Designing a minibinder against ribosomal protein uS15

Target, small ribosomal subunit protein uS15 from Cyanophyceae: MALLQERKLEIFSEYQKHPTDTGSSDVQVALLTERVNQLTTHLKLHPKDFSSRRSLLKIIGQRKRLLAYVRNQDRAHYKQLIQSLGVRG

Starting binder, 71 residues: SIFKDILLIVLKSLLKNLAILSGGPVEDVDNADVDTMKKIFKEFKKNAGDDEIAKVLLEEFEEVFRLYESQ

Predicted starting complex, target first:
């Protein structure tokens, strides 16, 4: 399952078309991921740039929190579905 | 699902970042299946040493991969 440039753009475009908070959060994860990539490339060339190292660690933390937010919204939708079906769970 | 696709994007990005920092080949990550990603991750974990950024990226990979498998 290779991720081609065209497929990556298709995924990002699909996220931008969703008019929900979850769709906006997906775009934010993608943007934070791009920042991580840029800082990682910079730090390869400048490994002792401690200010950039600190920024990278901060952004990784921000992405972690955003992924947890997206997961919690997905679990809420799943829990609501299970309750509407009358199934234990 | 869209969330599972997001998790996959993040997982591959994490491995690419580790490869960039260690000087490894980045192209192998884009075409990796799940079993290959596990192999690449274990190799980076074995070779990480005490680098704080590498440790944080490896830790995030484990957490995100667990979420990916649960989807």
């Amino acid at each position: 399952m290779a991720l081609l440039q065209e497929r990556k753009l298709e995924i990002f475009s699909e996220y931008q078309k969703h008019p929900t908070d979850t769709g906006s959060s997906d775009v934010q994860v993608a943007l934070l991921t791009e920042r991580v990539n840029q800082l990682t490339t910079h730090l390869k060339l400048h490994p002792k740039d401690f200010s950039s190292r600190r920024s990278l660690l901060k952004i990784i933390g921000q992405r972690k929190r955003l992924l947890a937010y997206v997961r919690n919204q997905d679990r809420a939708h799943y829990k609501q579905l299970i309750q509407s079906l009358g199934v234990r769970g | 699902s869209i969330f599972k696709d997001i998790l996959l994007i993040v997982l591959k990005s994490l491995l690419k970042n580790l490869a960039i920092l260690s000087g490894g080949p980045v192209e192998d990550v884009d075409n990796a299946d799940v079993d290959t990603m596990k192999k690449i991750f274990k190799e980076f974990k074995k070779n990480a040493g005490d680098d704080e950024i590498a440790k944080v990226l490896l830790e995030e990979f484990e957490e995100v991969f667990r979420l990916y498998e649960s989807q």

The site is helical, mixing hydrophobic target residues such as Val29 and Ile60 with polar Asn37 and Thr40 and basic Arg53, Arg63 and Lys64. The binder meets it with helices 1 and 3. All structures and binding changes here are computed, and none is confirmed by measurement. Edited residues always belong to the binder, and the residues they touch belong to the target.

1. The edits are Ile2 to Thr, Phe3 to Ile, Lys12 to Glu and Leu14 to Tyr. Originally, Ile2 touches His18, Phe3 covers Val70 and Arg71, Lys12 is free and Leu14 grazes Arg63. The resulting binder is predicted to be far looser than the start. Glu12 pairs with Lys8, but Ile3 keeps only Val70, and binder Glu60 loses its salt bridge to Arg63. These losses may outweigh the gains.

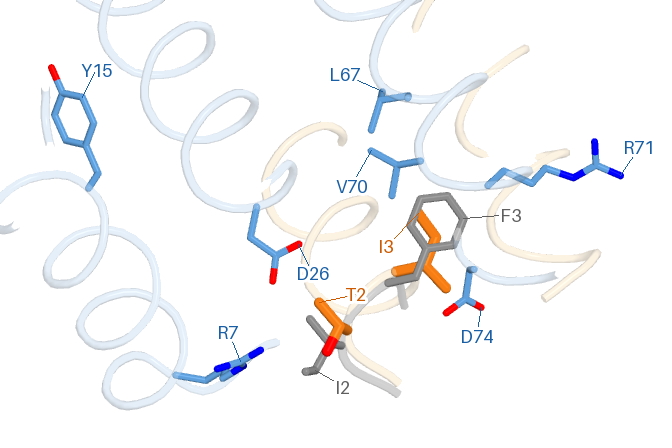
Phe3 to Ile and Ile2 to Thr near target Asp26, Val70 and Arg71, with old side chains gray, new ones orange and target residues blue. In every panel, a dashed line is a polar contact in that particular model; the description keeps to bonds found in a majority of the models.

2. This candidate combines Ile6 to Asp, Asp51 to Met, Glu59 to Pro and Glu60 to Ser. Ile6 rests on Asp26 and Val29, Asp51 and Glu60 pair with Arg53 and Arg63 respectively, and Glu59 is free. The binder is expected to attach much less firmly. No reliable pose emerges. Like charges meeting at target Asp26, lost salt bridges and a helix-breaking proline could all contribute.

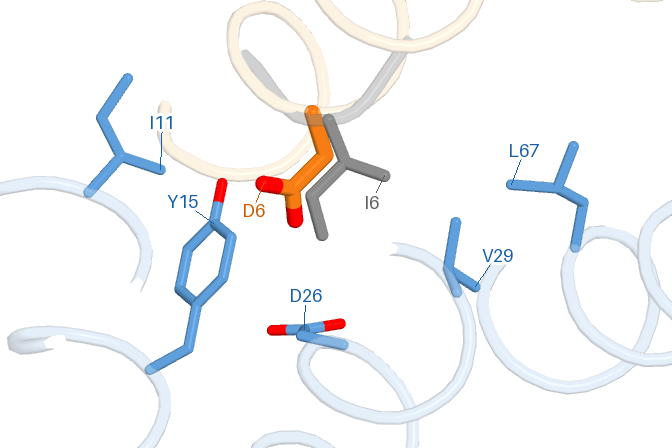
Ile6 to Asp, overlaid on the earlier pose, beside target Asp26 and Val29.

3. Lys12 to Arg alters a residue without steady contacts, and Asn17 to Gly one lying against Thr40. Predicted binding falls sharply. The model cannot place the binder with confidence, perhaps because glycine removes a contacting side chain and loosens helix 1.

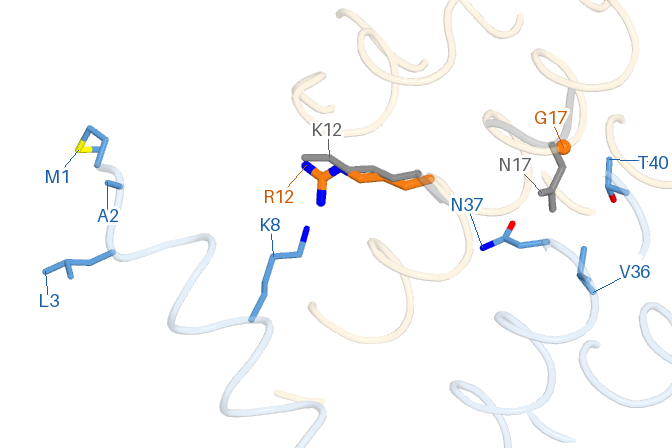
Asn17 to Gly and Lys12 to Arg with target Lys8, Asn37 and Thr40.

4. Next come Ile6 to Leu, at Asp26 and Val29, and Leu57 to Phe, where the leucine only brushes Ile60. Modeling suggests that the binder gains affinity, and this becomes the best design so far. Leu6 additionally reaches Leu67, while Phe57 spans Val36, Thr40, Leu56 and Ile60. Fuller hydrophobic packing probably outweighs the lost salt bridge from binder Asp51, though the credit cannot be divided between the edits.

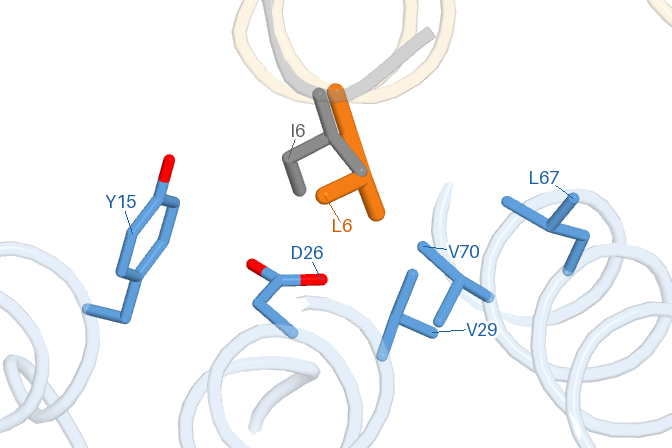
Ile6 to Leu among target Asp26, Val29 and Leu67.

5. We evaluate Ile2 to Ala and Glu63 to Ile. Ile2 now only grazes Asp26, while Glu63 pairs with Lys64. The result is predicted to be about as tight as the best design so far, which stands. Both new residues make only faint contact, suggesting that neither old side chain is essential.

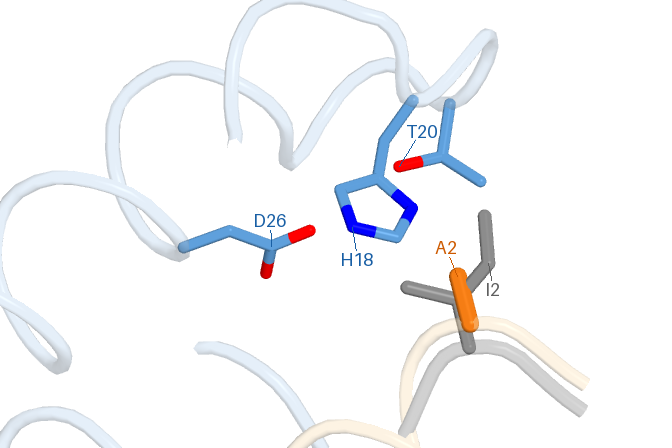
Ile2 to Ala near target His18, Thr20 and Asp26.

6. The edits are Asn17 to Val and Ile20 to Val, both at Thr40; Ile53 to Val, at Arg53 and Leu56; and Val56 to Ala, at Leu57 and Ile60. Carrying them, the binder should attach far less firmly, by prediction. Its pose is uncertain. Trimming three hydrophobic contacts while removing an amide may cost too much.

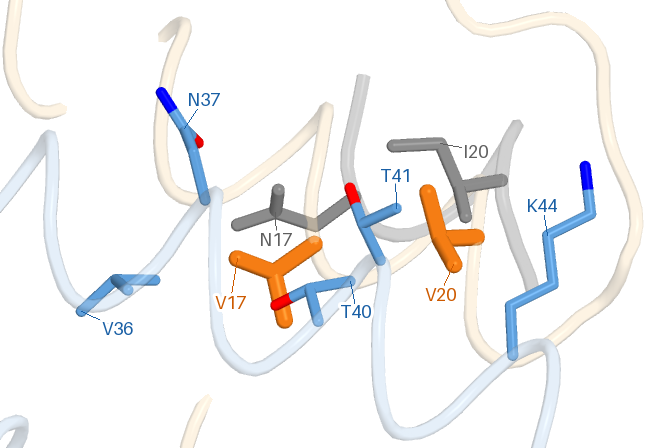
Ile20 to Val and Asn17 to Val near target Asn37, Thr40 and Lys44.

7. This candidate carries Leu6 to Tyr, Val10 to Leu, Asn17 to Ala and Glu52 to Arg. Leu6 touches Asp26, Val29 and Leu67, Val10 meets Arg63, Asn17 meets Thr40, and Glu52 pairs with Arg53. Computed binding is greatly reduced, with no dependable pose. Crowding along helix 1 and repulsion from target Arg53 are both plausible.

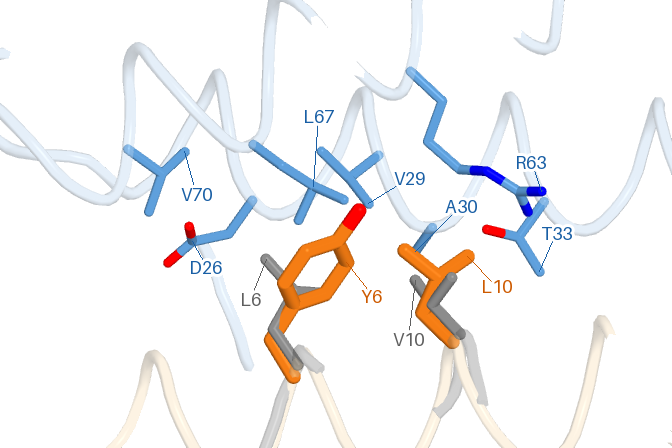
Leu6 to Tyr and Val10 to Leu, overlaid on the earlier pose, near target Val29, Arg63 and Leu67.

8. We make Leu7 to Ile, Val10 to Ile, Leu21 to Phe and Val64 to Gly. The first three old residues touch Leu67, Arg63 and Thr40 respectively, and Val64 skims Leu67. The binder loses modeled affinity. Ile10 adds Val29 and Leu67, but binder Phe57 leaves Val36 and Leu56, and binder Glu60 trades Arg63 for Lys64. Helix 3 may be seated less well.

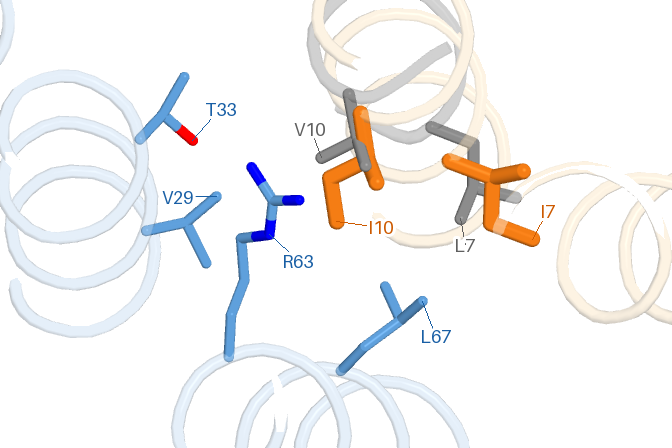
Val10 to Ile and Leu7 to Ile beside target Val29, Arg63 and Leu67.

9. Asn17 to Val and Ile20 to Val, both at Thr40, return with Asn47 to Ile and Glu59 to Asp, neither in steady contact. This is a far looser binder by prediction, and it has no trustworthy pose. The pair shared with candidate 6 is the natural suspect.

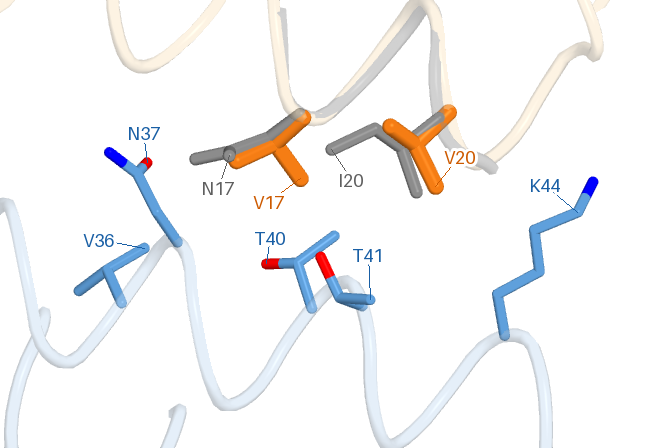
Ile20 to Val and Asn17 to Val, overlaid on the earlier pose, near target Asn37 and Thr40.

10. The edits are Ile2 to Ser, Ile20 to Val, Ile53 to Val and Glu60 to Asp. Ile2 grazes Asp26, Ile20 touches Thr40, Ile53 touches Arg53 and Leu56, and Glu60 pairs with Arg63 while lying against Lys64. The binder is expected to attach more firmly, and all four edits are carried forward. Asp60 keeps the salt bridge and meets Ile60, and the valines retain Thr40 and Arg53. Binder Ile9 now reaches Tyr15, and binder Asn17 hydrogen-bonds to Asn37. Shorter side chains may let the helices settle better. Since Val20 is tolerated here, suspicion for candidates 6 and 9 shifts toward Val17.

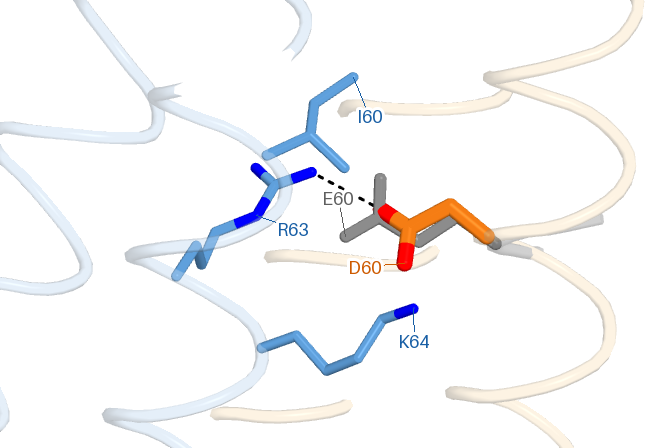
Glu60 to Asp with target Ile60, Arg63 and Lys64.

11. Here we have Phe3 to Tyr, Ser13 to Asn, Leu21 to Trp and Glu52 to Asp. Phe3 covers Val70 and Arg71, Ser13 hydrogen-bonds to Asn37, Leu21 contacts Thr40 and Lys44, and Glu52 brushes Arg53. Predicted binding drops steeply. Yet Tyr3 hydrogen-bonds to the Leu67 backbone, Asn13 adds a bond to Arg63, and Asp52 pairs with Arg53. Trp21 swaps Thr40 for Leu43 and binder Ile9 loses Tyr15, but the contacts hardly explain so large a drop.

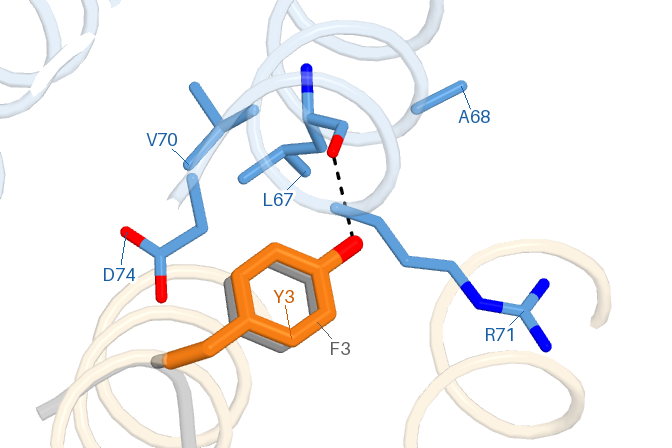
Phe3 to Tyr beside target Leu67, Val70 and Arg71.

12. Val26 to Thr, in a loop, and Phe44 to Tyr, in helix 2, change residues with no steady target contact. Modeling suggests that affinity is roughly retained, and neither edit is kept. Both added hydroxyls remain off the interface, which probably explains the indifference.

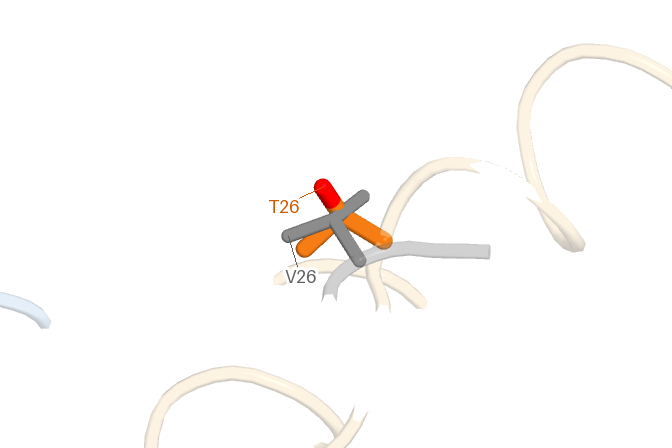
Val26 to Thr, with no target residue close enough to draw.

13. We evaluate Leu14 to Asp and Ser22 to Ala, where the old residues skim Arg63 and Lys44 respectively. The predicted grip is about equal, so the best design so far stands. Asp14 forms a salt bridge with Arg63, perhaps adding little because binder Asp60 already pairs with that arginine.

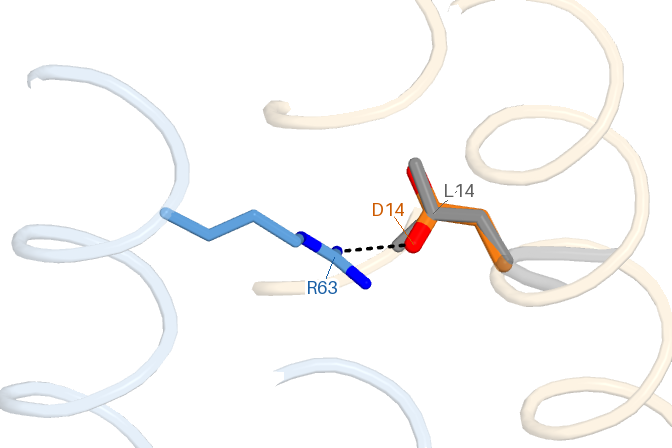
Leu14 to Asp beside target Arg63.

14. Ser1 to His alters the free terminus, and Val10 to Ser a residue resting on Arg63. The binder is predicted to attach much less firmly and cannot be placed reliably. A small polar serine probably fails to replace valine's packing against the arginine's hydrocarbon stem.

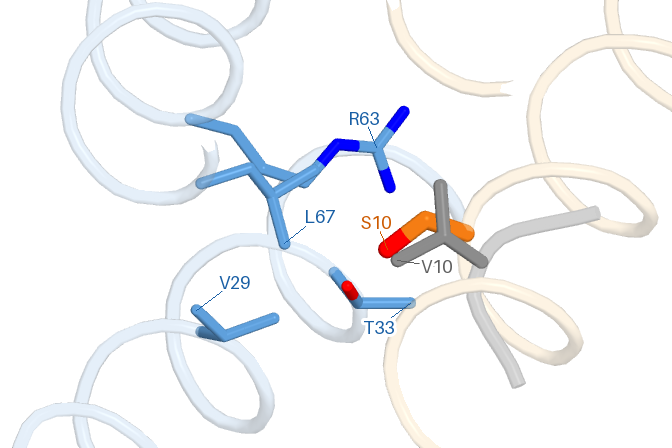
Val10 to Ser among target Val29, Thr33, Arg63 and Leu67.

15. The edits are Asn17 to Val, Ser22 to Ala, Gly24 to His and Asp28 to Glu. Asn17 bonds to Asn37 and touches Thr40, Ser22 grazes Lys44, and the two loop residues are free. Computed binding is strongly reduced, leaving the pose unresolved. Valine cannot supply the amide's hydrogen bond, although losing the loop glycine may also matter.

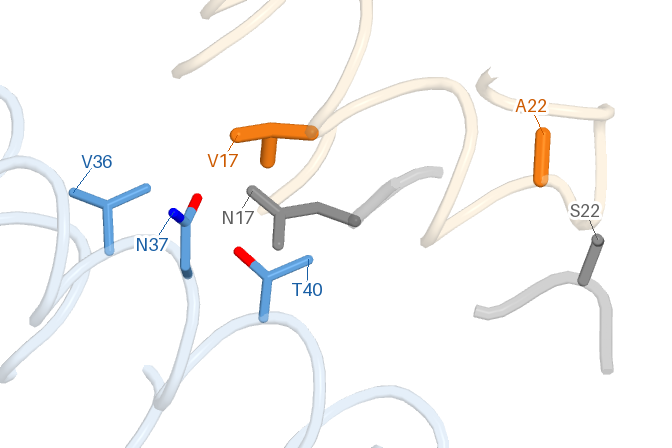
Asn17 to Val and Ser22 to Ala, with target Val36, Asn37 and Thr40.

16. Leu7 to Ala changes the contact with Leu67, and Asn17 to Tyr those with Asn37 and Thr40. Modeling suggests a large loss of affinity, with no credible pose. Alanine likely gives up packing, while tyrosine may not fit where the amide does.

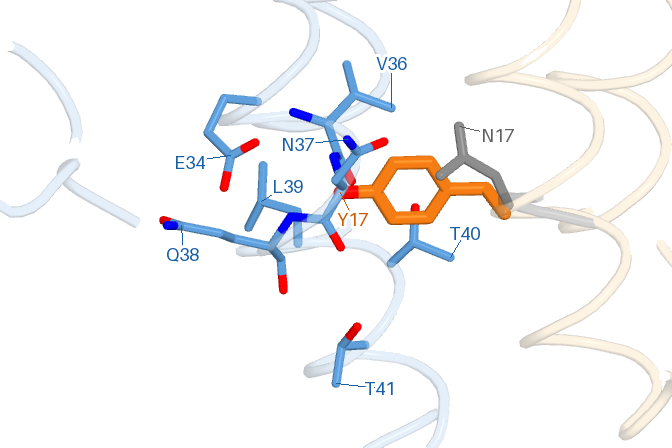
Asn17 to Tyr, overlaid on the earlier pose, near target Val36, Asn37 and Thr40.

The overall best is candidate 10, which includes the edits of candidate 4 and is predicted to bind far better than the start: SSFKDLLLIVLKSLLKNLAVLSGGPVEDVDNADVDTMKKIFKEFKKNAGDDEVAKVFLEDFEEVFRLYESQ

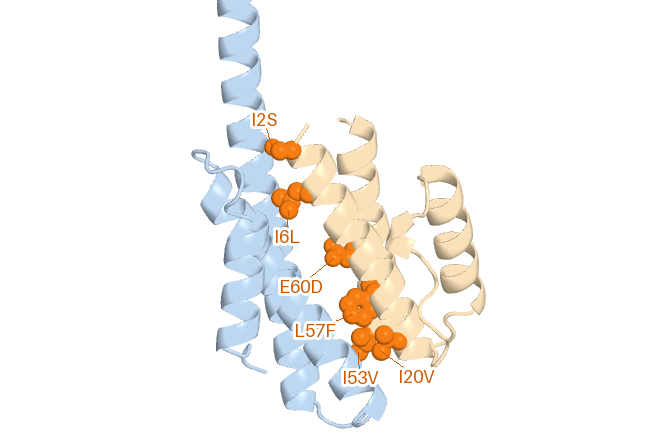
The final complex, with the target pale blue, the binder pale orange and side chains that differ from the start as orange spheres.

The predictions favor a hydrophobic face on helix 1: binder Phe3 against target Val70 and Arg71, Leu6 and Leu7 around target Leu67, Ile9 on target Tyr15, and a compact Val10 on target Arg63. Farther along, they favor small polar side chains, binder Ser13 and Asn17, bonding to target Asn37, followed by aliphatic Val20 and Leu21 on target Thr40. On helix 3, they favor binder Val56 and aromatic Phe57 over the patch around target Ile60, with acidic Asp60 facing target Arg63.

They argue most consistently against replacing binder Asn17: every candidate that does so fares far worse, although none changes it alone. More tentatively, they disfavor charge or bulk at binder position 6, polarity or added size at 10, and aromatic rings at 21. Extra salt bridges and hydrogen bonds do not by themselves ensure better predicted binding.